The target was a DNA-binding transcriptional regulator of the MarR family, from Alphaproteobacteria. The site lay mainly along its N-terminal helix, a hydrophobic strip edged with charged residues, and extended to the following loop, the start of the next helix and a helix near the C-terminus.

Target sequence: MVPEERLIQWMEALEAYARDWDKVFEGHPHYFTQEYWYLFVGVVTSAWEGRSLTINAACQMMKTGSARTREDRLKKAVQDGYLLKVRSESDRRTTYVMPSEMLESKIRGHLERTYLRTAEAFLPHQKNGQA

Starting binder, a 94-residue minibinder: GFDALAKVFIAKAKEIVEEEEDKEVARERVKALIDPLENDDLDDDEKIEELQKAANKIMEEVPPDEFKGLRLIAFMAMHFGIFYLAYEEAEKNQ

The two are predicted to dock like this:
């Protein structure tokens, strides 16, 4: 049986994670949803890995909604400057989805700030050694 | 396991909802997130699915600038399944 204090730490990590995402999109609360989390984190981490995502592949990051709904979410994010549609100069028929510098910075900050809290929750043998 | 984590989530949700200005409405709406987790007729996957549906409904129905605590609980609810899986994996790794 897991100690209650550790279960509470997991909930506090989840709460801090949710509060940080809300803060990242302060003033743009419609982005405070799971589907935009999937989309933005997926696009940013794909870019960090050097993977080019087509529009369809980016839409497939989202788990819910019709194809039209997913495309509308992506279109809104492009309109608001979070995502960029980029055409390859060597392959002009292909359009990729890339994060803007602004989005990349927001997601990097989000993940860096929440990493320590998440690591503490995932590594119970280090719980009493926090400094 | 799942039931122990669900109880801690419920306690946290009840704590956050008390921070709302309109507590009566918030308490009523948060039941949509709590009730699936307390429904013994559902297995763990069904509870997560119902929780996510209820959370999506809250995010669609509640204006973005209203009931921020309730919307926070709903976002946490949508991540609950992922955190449960991460929790289970962490327990395996000691």
């Amino acid at each position: 049986m897991v100690p209650e204090e550790r279960l509470i730490q997991w909930m506090e990590a989840l709460e801090a994670y949710a509060r940080d995402w809300d803060k990242v999109f302060e003033g743009h609360p419609h982005y405070f949803t799971q589907e935009y989390w999937y989309l933005f984190v997926g696009v940013v981490t794909s870019a960090w890995e050097g993977r080019s995502l087509t529009i369809n592949a980016a839409c497939q990051m989202m788990k819910t909604g019709s194809a039209r709904t997913r495309e509308d979410r992506l279109k809104k994010a492009v309109q608001d400057g979070y995502l960029l549609k980029v055409r390859s100069e060597s392959d002009r028929r292909t359009t990729y989805v890339m994060p803007s510098e602004m989005l990349e910075s927001k997601i990097r900050g989000h993940l860096e700030r929440t990493y320590l809290r998440t690591a503490e929750a995932f590594l119970p043998h280090q719980k009493n050694g926090q400094a | 396991g799942f039931d122990a984590l669900a109880k801690v989530f419920i306690a946290k949700a009840k704590e956050i909802v008390e921070e709302e200005e309109d507590k009566e409405v918030a308490r009523e709406r948060v039941k949509a997130l709590i009730d699936p987790l307390e429904n013994d007729d559902l297995d763990d996957d069904e509870k997560i699915e119902e929780l996510q549906k209820a959370a999506n409904k809250i995010m669609e129905e509640v204006p973005p600038d209203e009931f921020k605590g309730l919307r926070l609980i709903a976002f946490m609810a949508m991540h609950f399944g992922i955190f449960y899986l991460a929790y289970e994996e962490a327990e395996k790794n000691q």

At the start, the binder's helix 1 lay against target Leu7, Ile8 and Met11, and its Lys12 formed a salt bridge with target Glu15. Binder helix 4 ran the length of the site, from target Trp21 and Phe32 to target Trp10 and Phe122. All structures and binding outcomes here were computed, and none was tested at the bench. Each variant was made by mutating the running best binder, initially the starting design.

## Variant 1

Pro64 to Ala with Phe83 to Val was predicted to roughly match the running best. Loop position 64 still touched target Pro29. In helix 4, Phe83 had covered target Trp10, Ala13, Leu14 and Tyr17, whereas valine reached only Leu14. The contacts did not explain why this loss cost so little. Neither mutation was kept.

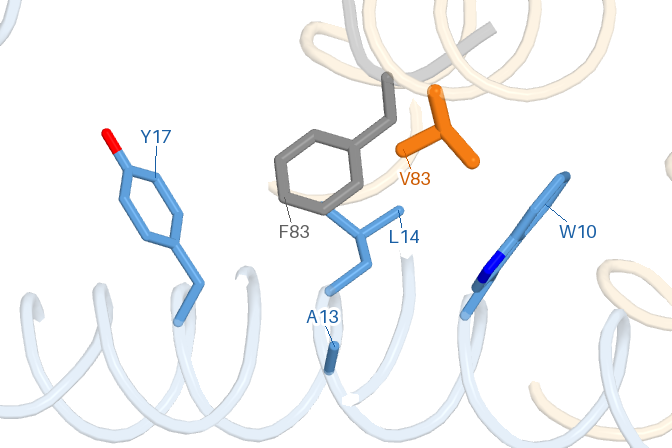
Phe83 to Val beside target Trp10, Ala13, Leu14 and Tyr17, with the old side chain gray, the new one orange and target residues blue. Throughout, dashed lines are the polar contacts of just the one model drawn; a bond that most other predictions lack is treated as absent in the text.

## Variant 2

Adding Val25 to Ile and Arg29 to Tyr made little difference to computed binding. Both positions sat in helix 2 and had no consistent contact with the target before or after, which probably accounted for the result. The pair was dropped.

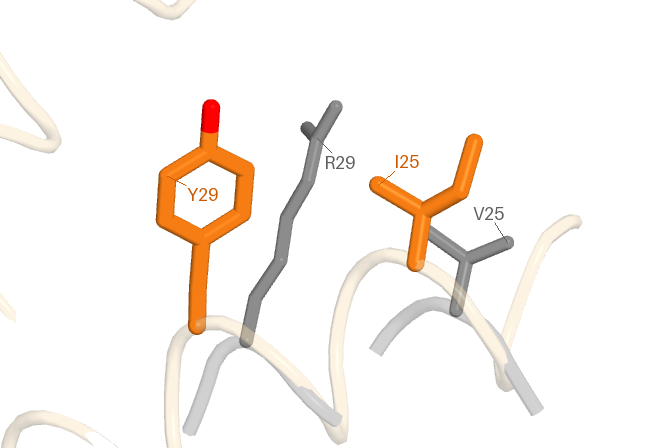
Val25 to Ile and Arg29 to Tyr, with no target residue near enough to draw.

## Variant 3

Against the running best, Arg71 to Pro with Ala90 to Val was predicted to give a far poorer binder. In helix 4, Arg71 had grazed target Pro29 and Phe32, and Ala90 had met target Trp10 and Phe122. The variant could not be placed reliably on the target and was discarded. Proline and beta-branched valine both suit helices poorly, so either may have disturbed this one.

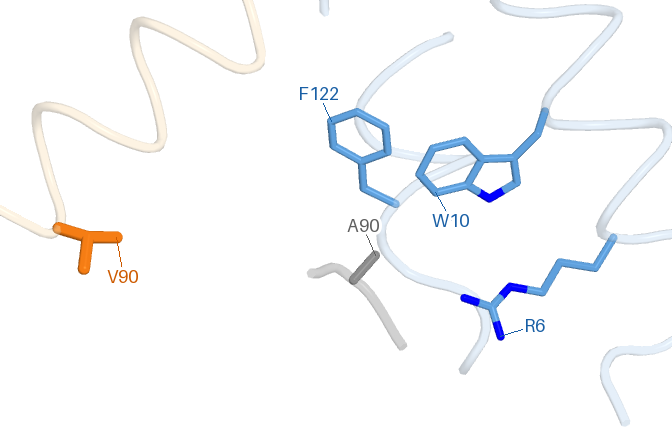
Ala90 to Val, overlaid on the earlier design's pose, with target Arg6, Trp10 and Phe122.

## Variant 4

Ile16 to Glu with Met76 to Ile was a large predicted setback and was not kept. Ile16 in helix 1 and Met76 in helix 4 had both rested on target Glu15, and Met76 also on Leu14. No dependable pose emerged. Repulsion between the new glutamate and target Glu15 was one possible cause, and a poor fit of the branched isoleucine another.

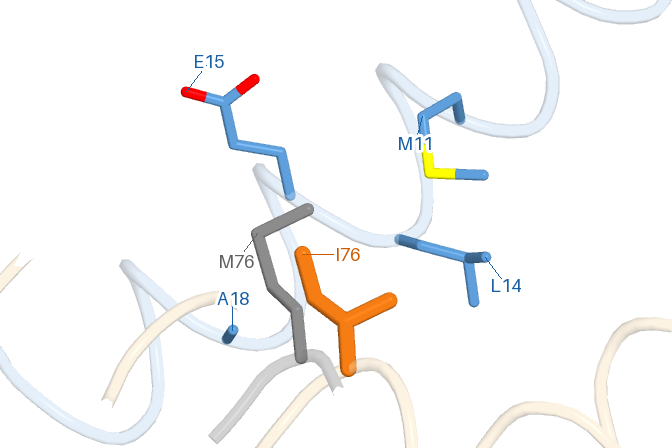
Met76 to Ile with target Met11, Leu14, Glu15 and Ala18.

## Variant 5

After Ile16 to Lys and Phe75 to Lys, the running best remained the better predicted binder. Ile16 had touched target Glu15, while Phe75 in helix 4 had nestled among target Ala18, Trp21, Phe32 and Thr33. The new placement was uncertain, but a charge probably suited that largely nonpolar pocket less than a ring did.

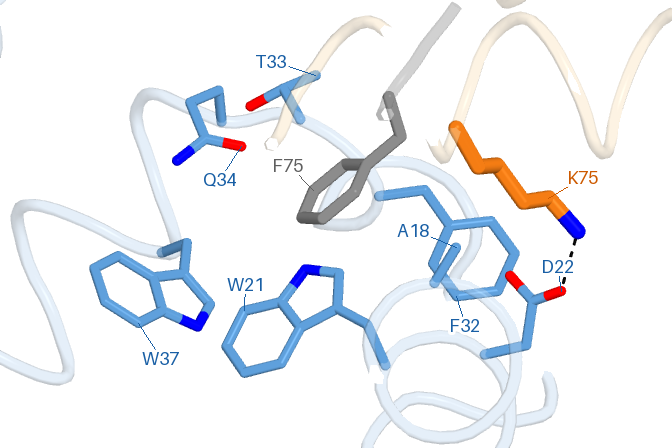
Phe75 to Lys with target Ala18, Trp21, Asp22, Phe32, Thr33, Gln34 and Trp37.

## Variant 6

Adding Met76 to Trp and Tyr87 to Arg made predicted binding far weaker, and both were dropped. Met76 had lain on target Leu14 and Glu15, and Tyr87, further along helix 4, on target Val2, Leu7 and Trp10. Without a trustworthy pose, crowding by tryptophan and loss of the ring at 87 both remained plausible causes.

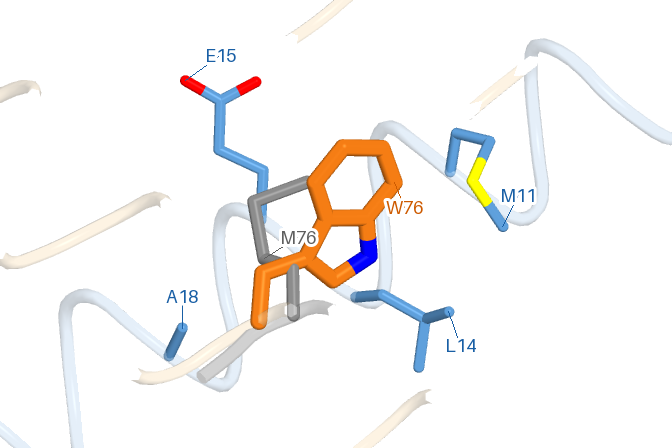
Met76 to Trp with target Met11, Leu14, Glu15 and Ala18.

## Variant 7

Ile82 to Leu with Ala90 to Leu was predicted to give a better binder, which became the running best. In helix 4, Ile82 had only skimmed target Gln34 and Tyr38, whereas Leu82 settled against target Trp37. Leu90 offered more hydrophobic surface than alanine to target Trp10 and Phe122. Target Trp10 also gained a contact with binder Leu5 and a backbone hydrogen bond from binder Phe83. Better coverage of the aromatic residues probably helped, though neither mutation was tried alone.

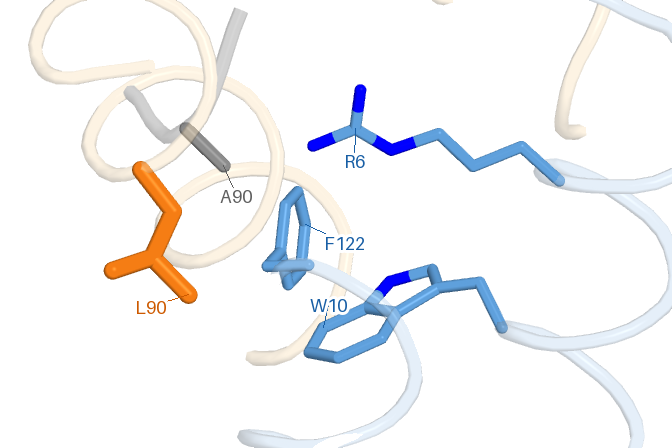
Ala90 to Leu with target Arg6, Trp10 and Phe122.

## Variant 8

Phe75 to Leu was computed to be a large setback, so phenylalanine stayed. Leucine held on to target Ala18, Trp21 and Phe32 and picked up Gln34, but lost Tyr17 and Thr33. This single mutation suggested that hydrophobicity was not enough, and that the pocket favored a broad, flat ring.

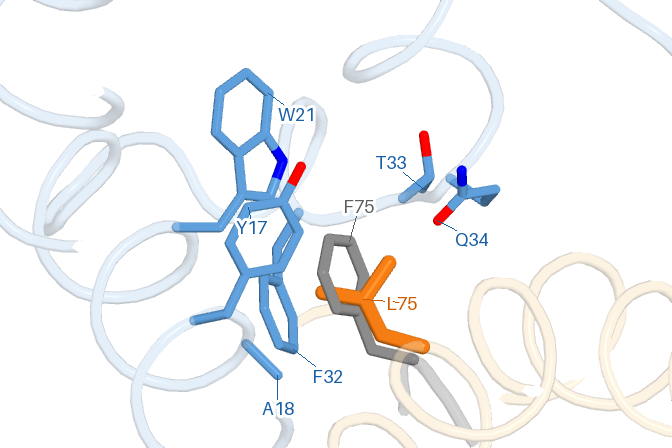
Phe75 to Leu with target Tyr17, Ala18, Trp21, Phe32, Thr33 and Gln34.

## Variant 9

Ala4 to Val with Ala86 to Gly left the running best ahead in predicted binding. In helix 1, valine firmed up a marginal contact with target Leu7. In helix 4, glycine gave up most of alanine's contact with target Trp10. The missing methyl group and glycine's flexibility may have outweighed the gain. Neither was kept.

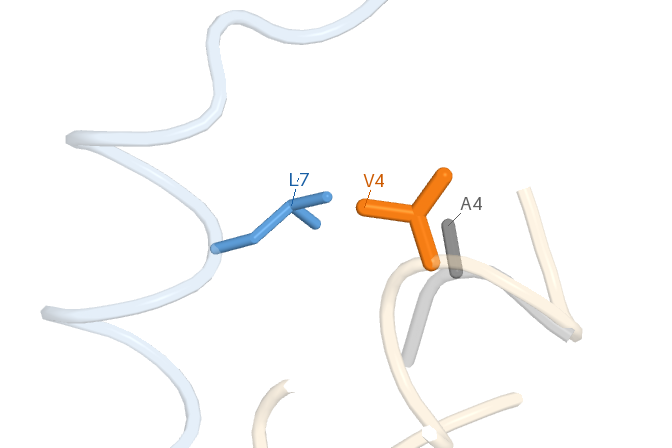
Ala4 to Val with target Leu7.

## Variant 10

Adding Phe83 to Val and Tyr87 to Val weakened modeled binding, and the pair was rejected. Position 83 lost target Leu14, Tyr17 and its backbone hydrogen bond, keeping only a contact with Trp10. Position 87 kept target Leu7 but lost Val2, Trp10 and Phe122. New contacts elsewhere with target Met11 and Leu14 apparently did not compensate. Val83 had been tolerated in variant 1, which hinted at position 87 as the cause, though the backgrounds differed.

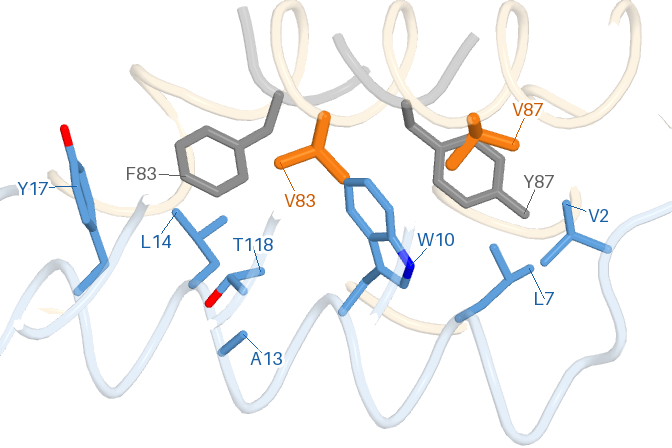
Tyr87 to Val and Phe83 to Val with target Val2, Leu7, Trp10, Ala13, Leu14, Tyr17 and Thr118.

## Variant 11

Against the running best, Phe75 to Ile with Met78 to Ile was predicted to leave a much poorer binder. Position 78 in helix 4 still touched target Gln34. Ile75 retained target Ala18 and Phe32 but lost Tyr17, Trp21 and Thr33. As in variant 8, an underfilled pocket seemed likely, although Ile78 could have contributed. Both were dropped.

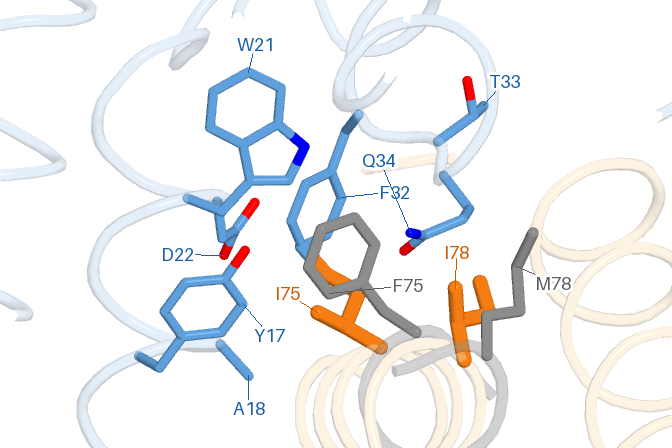
Phe75 to Ile and Met78 to Ile with target Tyr17, Ala18, Trp21, Asp22, Phe32, Thr33 and Gln34.

## Variant 12

Arg71 to Ile with Glu91 to Arg was a predicted wash and was not adopted. Ile71 made firmer contact with target Phe32. Near the end of helix 4, Arg91 lost glutamate's salt bridge to target Arg6 and only brushed Val2 and Phe122. Contacts with target Pro29 and Thr33 were lost elsewhere. The effects may have canceled, or each may have been small.

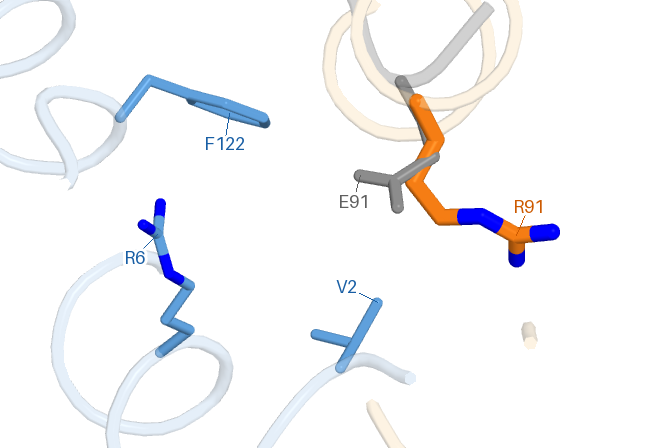
Glu91 to Arg with target Val2, Arg6 and Phe122.

## Variant 13

With Tyr87 to Phe and Glu91 to Leu, the variant was predicted to outperform the running best, and replaced it. Phe87 kept target Val2, Leu7, Trp10 and Phe122 and added Arg6. Leu91 gave up the salt bridge but lay against target Phe122 as well as Val2, while binder Gln94 gained a hydrogen bond to target Arg6. This end of the site appeared to prefer nonpolar side chains.

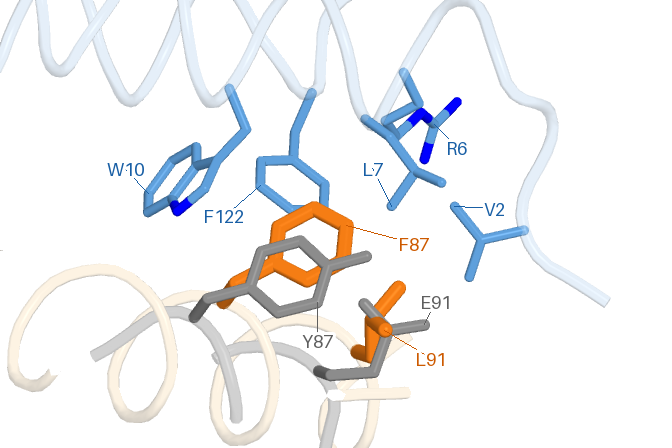
Tyr87 to Phe and Glu91 to Leu with target Val2, Arg6, Leu7, Trp10 and Phe122.

## Variant 14

Changing Phe87 to Tyr made predicted binding weaker. Restoring the hydroxyl cost the ring its contact with target Arg6, and binder Gln94 no longer rested on target Phe122. The reversal isolated a benefit of phenylalanine, at least alongside Leu91, perhaps because a hydroxyl was awkward to bury there. Phe87 stayed.

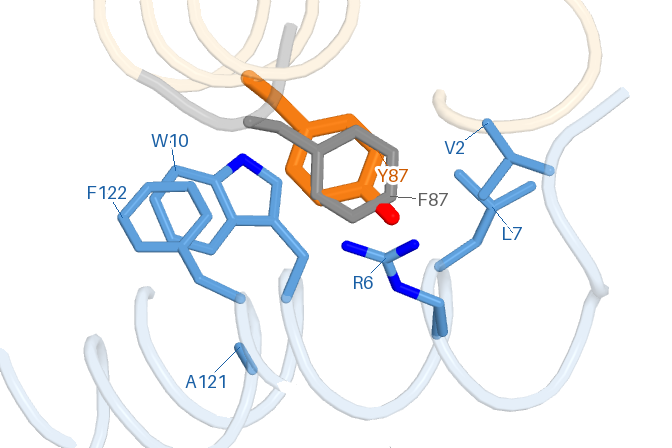
Phe87 to Tyr with target Val2, Arg6, Leu7, Trp10, Ala121 and Phe122.

## Variant 15

Arg29 to Lys with His79 to Ala was predicted to yield a better binder, and both were carried forward. Position 29 remained off the interface. His79 in helix 4 had touched target Tyr17 and Trp37, and alanine kept only Tyr17. Binder Leu82 gained contact with target Trp37 as binder Phe75 lost it, and binder Arg71 lost a hydrogen bond to the target Phe32 backbone. The contacts gave no clear explanation, but a small, helix-favoring residue may have eased the fit.

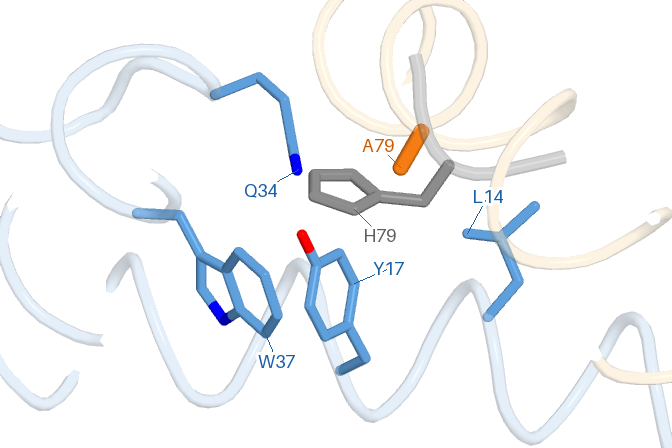
His79 to Ala with target Leu14, Tyr17, Gln34 and Trp37.

## Variant 16

Met76 to Ile with Phe83 to Tyr was modeled as a large setback and was discarded. Ile76 kept target Leu14 and Glu15 and added Ala18, while Tyr83 lost target Ala13 and the backbone hydrogen bond to Trp10. Binder helix 1 also lost contacts, including a salt bridge from Glu19 to target Arg19. Either the branch at 76 or the hydroxyl at 83 may have shifted the binder.

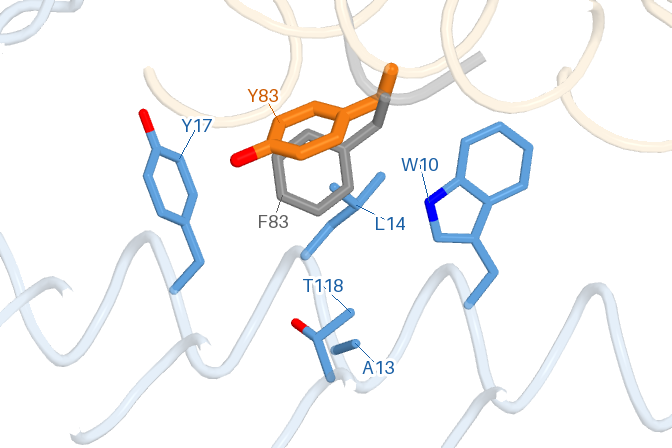
Phe83 to Tyr with target Trp10, Ala13, Leu14, Tyr17 and Thr118.

## Variant 17

After Arg71 to Trp and Ala79 to Gln, the running best remained by far the better predicted binder. Trp71 leaned more firmly on target Phe32, and Gln79 kept target Tyr17 and added a hydrogen bond to Gln34, which binder Phe75 no longer touched. These gains did not explain the outcome. Crowding at 79 would fit variant 15, but the tryptophan could not be ruled out.

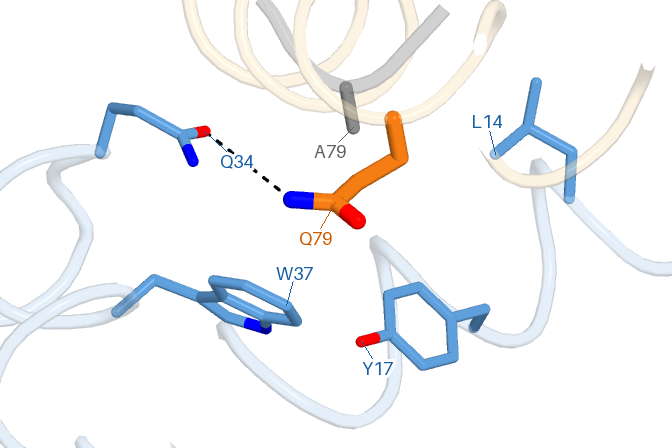
Ala79 to Gln with target Leu14, Tyr17, Gln34 and Trp37.

## Variant 18

Adding Lys14 to Leu left expected binding about the same. Neither side chain at this helix 1 position engaged the target, so the lost charge probably mattered little. The mutation was not kept.

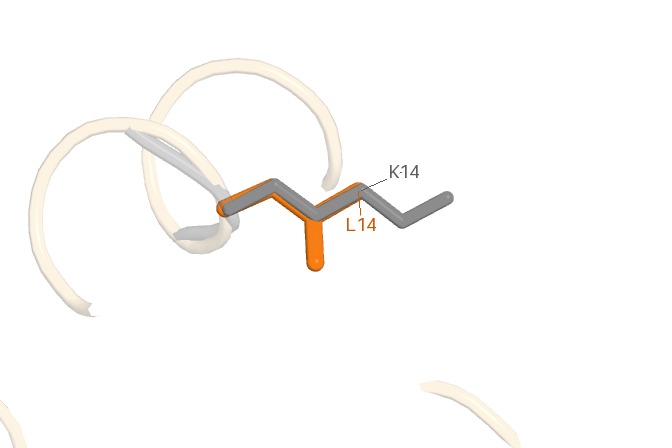
Lys14 to Leu, with no target residue near enough to draw.

## Variant 19

Against the running best, Met78 to Gln was predicted to give a better binder, and it was kept. Glutamine preserved the contact with target Gln34 and added a hydrogen bond to its backbone, which methionine's side chain had not offered. That bond plausibly outweighed the lost contact between binder Phe83 and target Ala13.

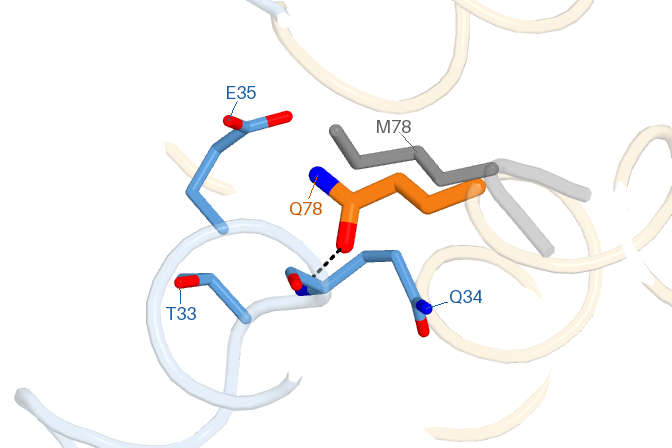
Met78 to Gln with target Thr33, Gln34 and Glu35.

## The resulting design

Variant 19 was the overall best, predicted to bind far better than the start and with a confidently modeled interface. It carried Arg29 to Lys, Met78 to Gln, His79 to Ala, Ile82 to Leu, Tyr87 to Phe, Ala90 to Leu and Glu91 to Leu.

Final sequence: GFDALAKVFIAKAKEIVEEEEDKEVAREKVKALIDPLENDDLDDDEKIEELQKAANKIMEEVPPDEFKGLRLIAFMAQAFGLFYLAFEELLKNQ

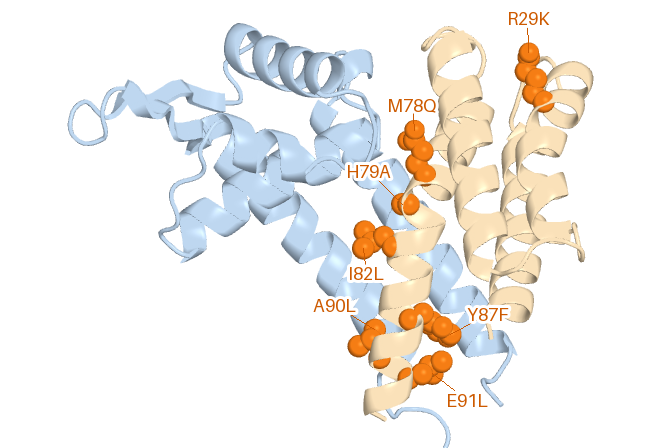
The final complex, with the target pale blue, the binder pale orange and side chains that differ from the start as orange spheres.

The predictions favored an interface carried by binder helix 4, supported by helix 1 through nonpolar Leu5, Val8 and Phe9 and salt bridges from Lys12 and Glu19. Single mutations gave the firmest evidence: phenylalanine at 75 for the pocket by target Trp21 and Phe32, phenylalanine at 87 beside target Trp10, and glutamine at 78 for the target Gln34 backbone. Paired mutations supported a small residue at 79 and leucines at 82, 90 and 91, facing target Trp37, Trp10, Phe122 and Val2. They also favored keeping binder Met76 and, less clearly, Phe83.

The predictions argued against aliphatic or charged residues at 75 and a hydroxyl at 87. More tentatively, they disfavored losing the ring at 87, branching or bulk at 76, larger polar residues at 79, and proline or glycine in helix 4.